Target, exodeoxyribonuclease 7 small subunit from Hahellaceae: MKLADFENTLQQLEGLVQKLERGDLSLDESLSVYEQGISLSRHCQQALQTAEQKVTLLSREAIAALQKSGDGKVPTPEEEAGR

Starting antibody Fv, with heavy (HC) and light (LC) chains each numbered sequentially: VH: EVQLQQSGPELVKPGASVKMSCKASGYTFTRRSLHWVKQKPGQGLEWIGYINPKKGNTKYNEKFKGKATLTSDKSSSTAYMELSSLTSEDSAVYYCARENTFRYWGQGTLVTVSA VL: DIVMTQSPATLSVTPGDRVSLSCRASQSILDFLHWYRQKSHESPRLLIKYAKRLNSGIPSRFSGSGSGSDFTLSINSVEPEDVGVYYCQNDMGIPHTFGSGTKLEIK

Backbone model:
């Protein structure tokens, strides 16, 4: 899921919430809005999981870059697992 | 036979305010939101905002915040829109419309702002 | 704000023609798209709701299609009473933006 798709999905979720807040939907319309909301929420959850994985990889790359540039390193507890 | 009966035309001067009405009949007034839409002569439609008559809560198009104020009166089944600080750009027909699909529309209120 | 782009701006047809009116949203609005017709000196009238659902009392010659960002209103055999301006309307979120309209004329 692209970043632009994530932002669009959040806007769609906000729109669905606004429809429910308006309080003028029939039961069938409310169920349809709720079902679409659940689907959009799952898409957002998947995108966040992907972004978390990317952040984890970037953090590992940043740690590796610091290890290359450091001479008498002082390891931190959170980073020691690799040593 | 849902009906939305709007108040008559208004001729007003720049800088003044105008308050128009939309009287609903044929349904339970508090069960549906009422929306307001602007149409300048020979032009398209522009959504202003809505009011939920049950709780009195409102939402506005950001463009109309400070210009339009939406209220309602449950006892008379009537929604109101007040336009403030009128300019020639406010000269238009203003419609009220019911619920999210705008299935029912009032007949429109013509506002003419003229010096 | 979601921009609704309608084309063509004007459409001149002969009774009996099949016509299609286009509406494009600047981002996906799922199926929260409604179509209206406005005749001269009248309030708009709802034709199609949720992109494809024919409103009660509207002739079956009208139909809607599309989802997401590209939508079409079709009239399979235009009648003289179909003269007017057709608007699409975003109902995904606030503000509920309208297209600029397509004027349908009879030659």
């Amino acid at each position: 899921m692209k970043l632009a798709d994530f932002e669009n999905t959040l806007q769609q979720l906000e729109g669905l919430v606004q429809k429910l807040e308006r309080g003028d939907l029939s039961l069938d319309e409310s169920l349809s809005v709720y079902e679409q909301g659940i689907s959009l929420s799952r898409h957002c959850q998947q995108a966040l999981q992907t972004a978390e994985q990317k952040v984890t990889l970037l953090s590992r790359e940043a740690i590796a870059a610091l290890q290359k540039s450091g001479d008498g390193k002082v390891p931190t507890p959170e980073e020691e697992a690799g040593r | 036979e849902v009906q939305l009966q709007q108040s008559g035309p208004e001729l007003v001067k720049p800088g003044a305010s105008v308050k128009m009405s939309c009287k609903a009949s044929g349904y339970t007034f508090t069960r549906r939101s009422l929306h307001w839409v602007k149409q300048k002569p020979g032009q398209g439609l522009e959504w202003i905002g809505y009011i939920n008559p049950k709780k009195g809560n409102t939402k506005y198009n950001e463009k109309f915040k400070g210009k339009a104020t939406l209220t309602s009166d449950k006892s008379s089944s009537t929604a109101y829109m007040e336009l403030s600080s009128l300019t020639s750009e406010d000269s238009a027909v203003y419609y009220c419309a019911r619920e999210n699909t705008f299935r029912y529309w009032g007949q429109g209120t013509l506002v003419t702002v003229s010096a | 704000d979601i921009v609704m782009t309608q084309s063509p701006a004007t459409l001149s047809v002969t009774p009996g023609d099949r016509v299609s009116l286009s509406c494009r949203a600047s981002q996906s609005i799922l199926d929260f798209l409604h179509w209206y017709r406005q005749k001269s000196h009248e309030s708009p009238r709802l034709l199609i709701k949720y992109a494809k659902r024919l409103n009660s009392g509207i002739p079956s010659r009208f139909s809607g299609s599309g989802s997401g960002s590209d939508f079409t209103l079709s009239i399979n055999s235009v009648e003289p009473e179909d003269v007017g301006v057709y608007y699409c309307q975003n109902d995904m979120g606030i503000p509920h933006t309208f297209g600029s309209g397509t004027k349908l004329e009879i030659k």

All structures and binding changes described here are computational predictions, not measurements.

## Variant 1

Assessed in silico, LC p.Ile29Ser/p.Ile94Gln looks like a step down in binding. In the parent sequence, Ile29 (CDR-L1) grazes target Gln12, and the backbone of Ile94 (CDR-L3) hydrogen-bonds to target Gln18. The variant cannot be placed reliably on the target. Polar replacements may deprive these loops of hydrophobic support, though neither is tested alone.

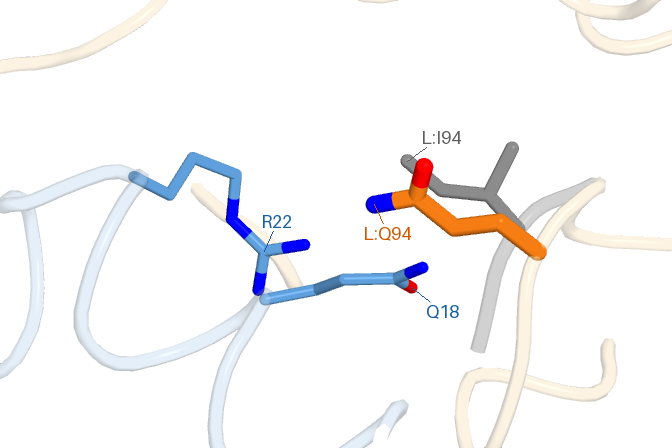
LC p.Ile94Gln overlaid on the parent pose near target Gln18 and Arg22, with the old side chain gray, the new one orange and target residues blue. In every panel, a dashed line is a polar contact in that particular model; a bond that most other predictions lack is treated as absent in the text.

## Variant 2

For binding to the target, LC p.Asp91Trp/p.Ile94Tyr is predicted to be strongly detrimental. Asp91 (CDR-L3) holds target Lys19 through a salt bridge and a backbone hydrogen bond. No dependable binding mode emerges with the aromatic pair. Tryptophan cannot supply the negative charge, and both rings may crowd the loop.

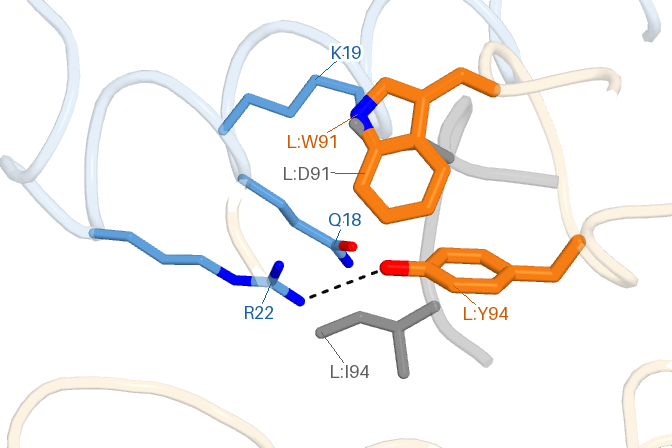
LC p.Asp91Trp/p.Ile94Tyr with target Gln18, Lys19 and Arg22.

## Variant 3

The HC p.Tyr50Gln variant is a weaker predicted binder than the parent sequence. Tyr50 (CDR-H2) rests against target Arg22, whereas the glutamine variant has no well-defined placement. An aromatic face probably offers arginine a platform that a flexible amide cannot.

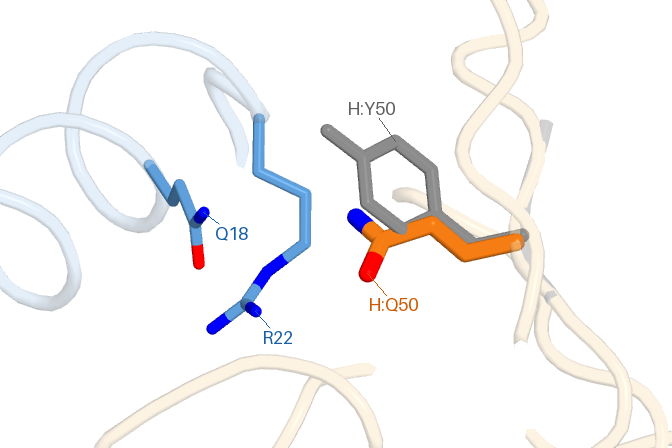
HC p.Tyr50Gln overlaid on the parent pose near target Gln18 and Arg22.

## Variant 4

With HC p.Glu99Arg/LC p.Leu30Gln, modelled target engagement is reduced. Glu99 (CDR-H3) has no consistent target partner, while Leu30 (CDR-L1) lies against target Gln12. The variant's position is uncertain, so the charge reversal and the loss of nonpolar surface both remain possible causes.

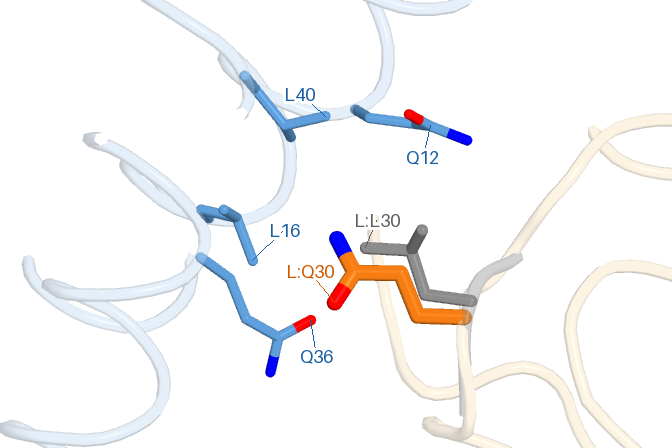
LC p.Leu30Gln overlaid on the parent pose near target Gln12, Leu16, Gln36 and Leu40.

## Variant 5

HC p.Glu99Gly/LC p.Met92Leu is classified by prediction as affinity-enhancing and becomes the parent sequence. Leu92 (CDR-L3) covers target Gln12, Gly15 and Leu16, as methionine did, and Gly99 comes just within reach of target Asp24. HC Arg32 and Asn100 now meet Asp24, and HC His35 gains contact with target Arg22 as HC Ser33 loses it. Removing a carboxylate near Asp24 may ease repulsion, but the leucine could also contribute.

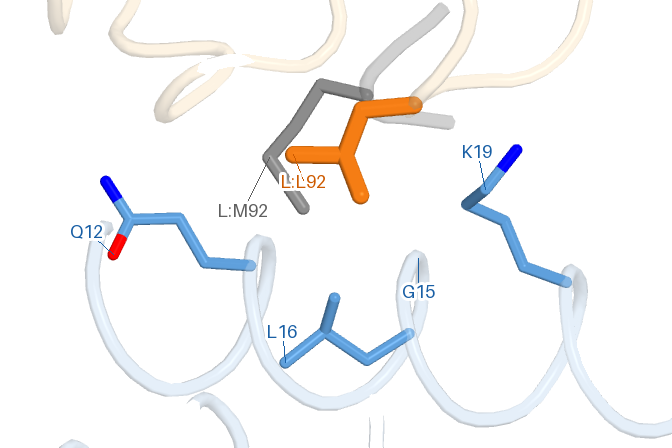
LC p.Met92Leu with target Gln12, Gly15, Leu16 and Lys19.

## Variant 6

In silico, HC p.Arg31Asn/p.Asn52Asp makes little difference to binding, and the parent sequence is kept. Position 31 (CDR-H1) remains marginal to target Asp24. Asn52 (CDR-H2) hydrogen-bonds to the backbone of target Arg22, but aspartate, lacking the amide donor, only brushes that residue. A new backbone hydrogen bond from HC Ser33 to Asp24 may offset this and the packing lost around Arg22 and Asp24.

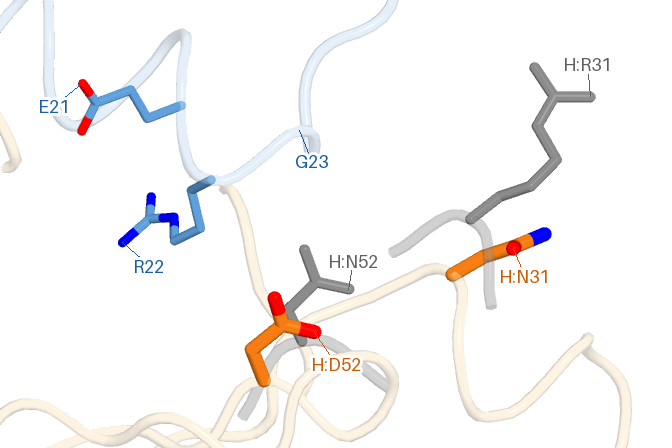
HC p.Arg31Asn/p.Asn52Asp with target Glu21, Arg22 and Gly23.

## Variant 7

HC p.Ser33Ala is predicted to benefit binding and is carried forward. Ser33 (CDR-H1) touches and hydrogen-bonds to target Asp24; alanine bonds to it through the backbone and sits against target Arg22. HC Arg32 exchanges packing against Asp24 for a bond to its backbone and a salt bridge with target Glu29. HC Asn57 bonds to the Arg22 backbone, although HC His35 and Asn100 lose some packing. A small nonpolar side chain appears to seat this target loop better.

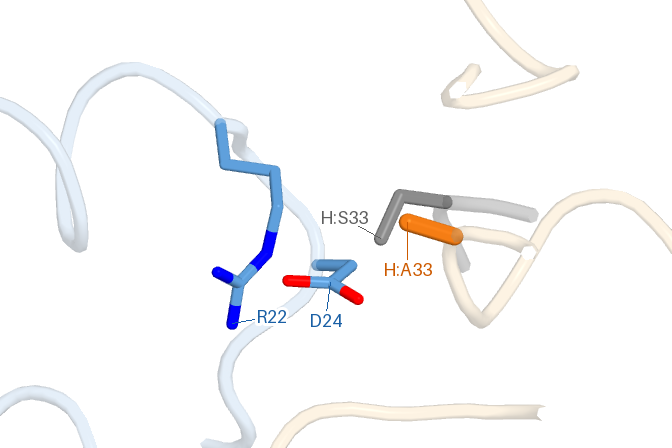
HC p.Ser33Ala with target Arg22 and Asp24.

## Variant 8

The LC p.Asp91Ala/p.Ile94Ser variant is expected to bind far more weakly than the parent sequence. It removes the carboxylate paired with target Lys19 and the isoleucine side chain now lying against target Gln18, and no reliable complex results. Since small residues fare as poorly as aromatic ones, crowding alone is an unlikely explanation. Loss of charge fits both cases, though position 94 also changes in each.

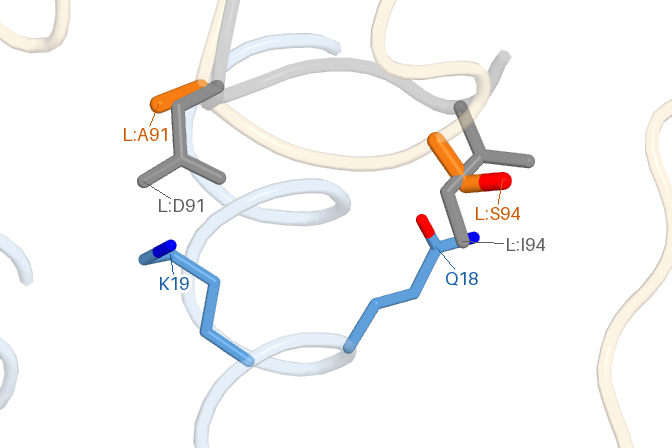
LC p.Asp91Ala/p.Ile94Ser overlaid on the parent pose near target Gln18 and Lys19.

## Variant 9

HC p.Arg31Lys lowers computed target engagement relative to the parent sequence. Both side chains merely skim target Asp24, so direct contacts do not explain the result. The effect may be indirect: HC Arg32 loses its bonds to target Asp24 and Glu29, and HC Asn57 its bond to target Arg22. Contacts gained by HC His35, HC Asn100 and LC Tyr50 apparently do not compensate.

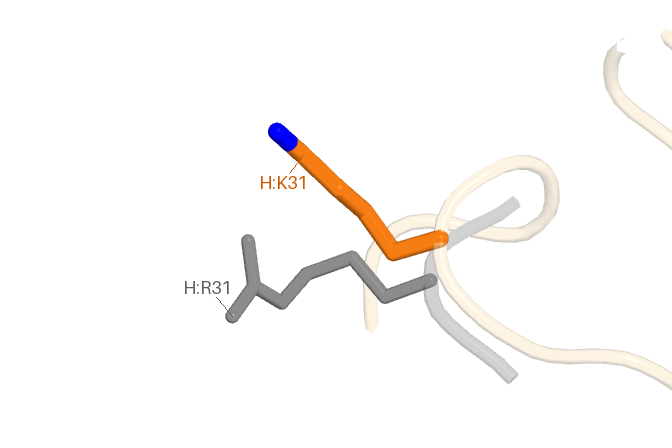
HC p.Arg31Lys, with no target residue close enough to draw.

## Variant 10

HC p.Asn100Ser/LC p.Phe32His/LC p.His96Tyr is classed as enhancing predicted affinity and becomes the parent sequence. Ser100 (CDR-H3) keeps asparagine's hydrogen bond to target Glu29. LC Phe32 (CDR-L1) lies against target Leu16, Lys19 and Gln36, whereas histidine hydrogen-bonds to the latter two. Tyr96 (CDR-L3) turns a glancing contact with target Arg22 into a hydrogen bond.

LC Leu30 and Asp31 also engage Gln36, and LC Tyr50 bonds to Glu29. The HC Arg32 salt bridge and the bonds from HC Asn57 and the LC Asp91 backbone are lost. Better polar pairing plausibly underlies the gain, but this variant cannot apportion credit.

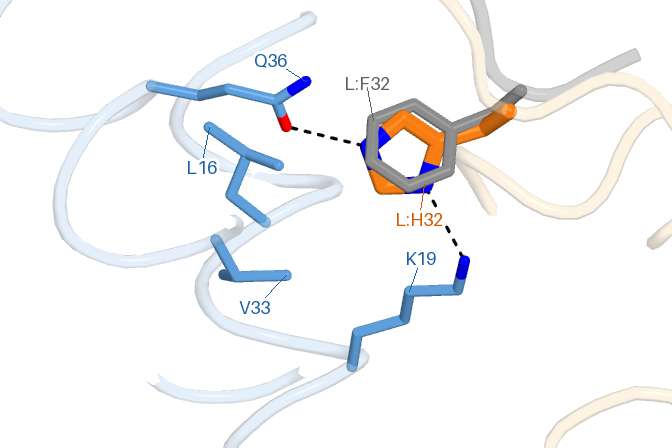
LC p.Phe32His with target Leu16, Lys19, Val33 and Gln36.

## Variant 11

Evaluated computationally, LC p.Gln27His/p.Ser28Leu/p.His32Asn appears to weaken binding. In CDR-L1, Gln27 and Ser28 hydrogen-bond to target Gln11 and Gln12, respectively, while their replacements make only faint contact. Asn32 keeps the bond to target Lys19 but loses the packing there and the bond to target Gln36. Any of these losses could contribute.

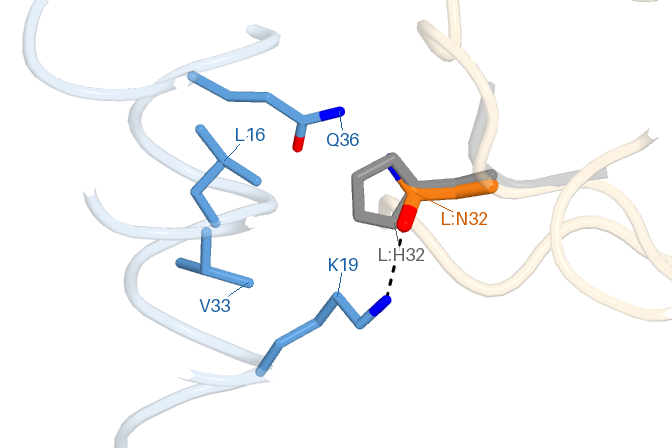
LC p.His32Asn with target Leu16, Lys19, Val33 and Gln36.

## Variant 12

The reversion LC p.His32Phe is predicted to be detrimental to binding. Phenylalanine contacts target Leu16, Lys19, Val33 and Gln36 but cannot form histidine's hydrogen bonds. LC Asp91 regains its backbone bond to Lys19, while LC Leu30 and Tyr50 lose packing against target Gln36 and Glu29, respectively. This isolated substitution supports a role for His32 in variant 10 and suggests that polar pairing here outweighs broader nonpolar contact.

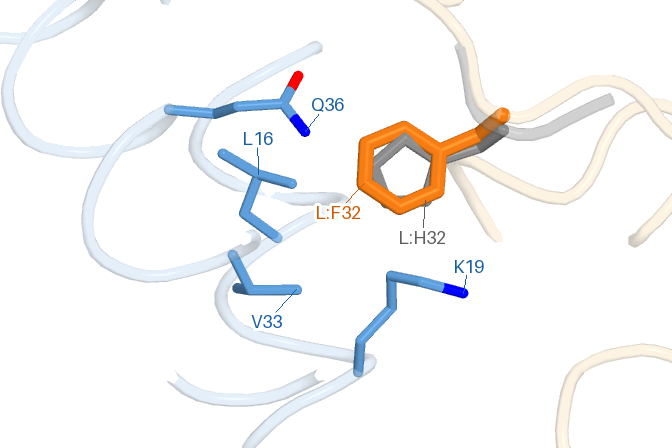
LC p.His32Phe with target Leu16, Lys19, Val33 and Gln36.

## Variant 13

The HC p.Gly99Asp/LC p.Asp91Tyr/LC p.Ile94Arg variant is a much weaker predicted binder than the parent sequence. Its placement is unresolved. Tyr91 cannot form the salt bridge with target Lys19, Asp99 returns an acid to the vicinity of target Asp24, and Arg94 adds positive charge where the backbone bonds to target Gln18, near Arg22. Each is a plausible liability.

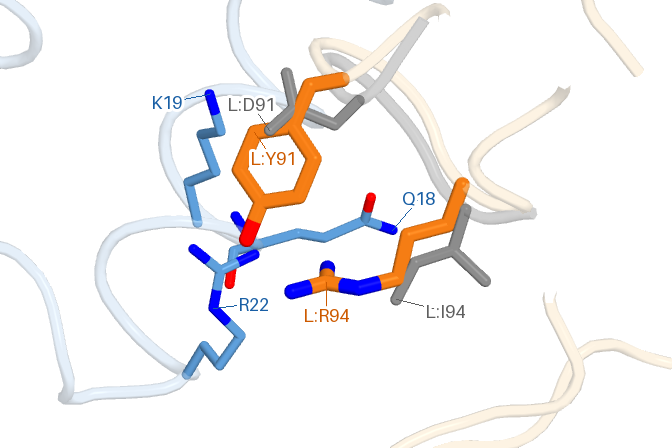
LC p.Asp91Tyr/p.Ile94Arg overlaid on the parent pose near target Gln18, Lys19 and Arg22.

## Variant 14

With LC p.Tyr50Phe/p.Gly93Thr, modelled engagement falls below that of the parent sequence. Phe50 (CDR-L2) still lies against target Glu29 but lacks the hydroxyl that bonded to it. Position 93 (CDR-L3) shifts its light contact from target Gly15 and Gln18 to Gln11 and Gly15. Its neighbors Leu92 and Ile94 lose their Gly15 contact and Gln18 bond, respectively, despite HC gains at target Asp24 and Leu25. Either the missing hydroxyl or a loop distorted by threonine could be responsible.

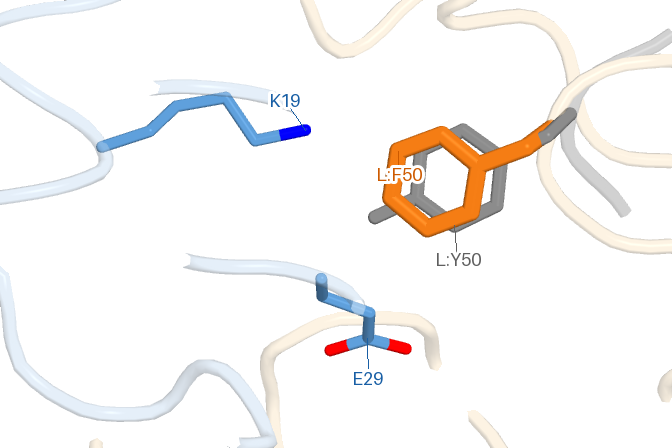
LC p.Tyr50Phe with target Lys19 and Glu29.

## Variant 15

HC p.Tyr50Phe/p.Thr101Trp is classified by prediction as affinity-reducing. Phe50 preserves the contact with target Arg22, and Trp101 (CDR-H3) gains a hydrogen bond to target Glu29, which threonine only approached. These contacts do not account for the decline.

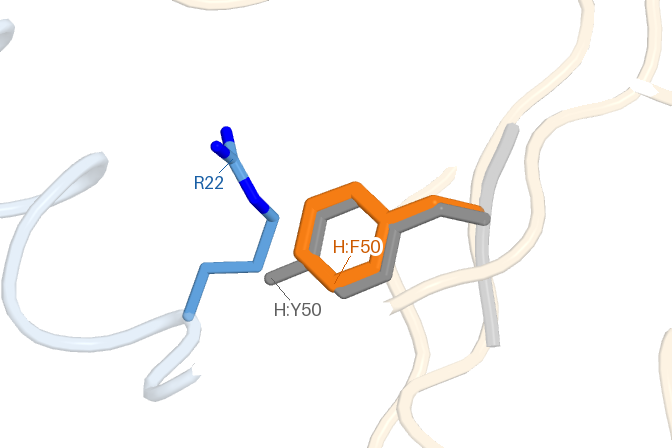
HC p.Tyr50Phe with target Arg22.

## Variant 16

In silico, LC p.Asp91Glu binds about as well as the parent sequence, which is retained. Glutamate keeps the salt bridge with target Lys19, adds packing and a backbone hydrogen bond there, and also pairs with target Arg22. The added contacts bring no clear gain, suggesting that negative charge matters more than reach.

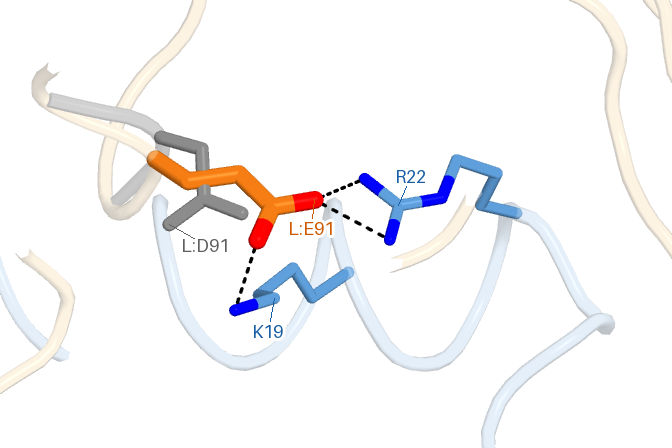
LC p.Asp91Glu with target Lys19 and Arg22.

## Final design and target preferences

The best design is variant 10, which carries HC p.Ser33Ala/p.Glu99Gly/p.Asn100Ser and LC p.Phe32His/p.Met92Leu/p.His96Tyr. Its interface is confidently modelled, and its predicted binding far exceeds that of the starting design.

Final sequence: VH: EVQLQQSGPELVKPGASVKMSCKASGYTFTRRALHWVKQKPGQGLEWIGYINPKKGNTKYNEKFKGKATLTSDKSSSTAYMELSSLTSEDSAVYYCARGSTFRYWGQGTLVTVSA VL: DIVMTQSPATLSVTPGDRVSLSCRASQSILDHLHWYRQKSHESPRLLIKYAKRLNSGIPSRFSGSGSGSDFTLSINSVEPEDVGVYYCQNDLGIPYTFGSGTKLEIK

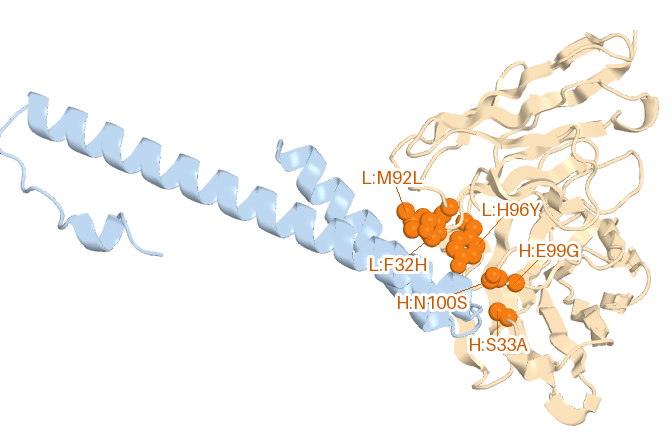
The final complex, with the target pale blue, the binder pale orange and side chains that differ from the start as orange spheres.

The predictions favor an acidic residue at LC 91 facing target Lys19, and histidine at LC 32 linking Lys19 with target Gln36. Around target Arg22 and Asp24, they favor alanine at HC 33 and tyrosine at HC 50, with arginine preferred to lysine at HC 31.

Other preferences rest on combined substitutions. These are glycine at HC 99, tyrosine at LC 96 for target Arg22, and hydroxyls at LC 50 and HC 100 for target Glu29. Along the helix bearing target Gln11, Gln12 and Leu16, they are hydrogen-bonding residues at LC 27 and 28 and leucines at LC 30 and 92.

The predictions most strongly disfavor removing the LC 91 charge while also replacing LC Ile94. They also argue against replacing the HC 50 ring with an amide or trading the LC 32 hydrogen bonds for nonpolar contact.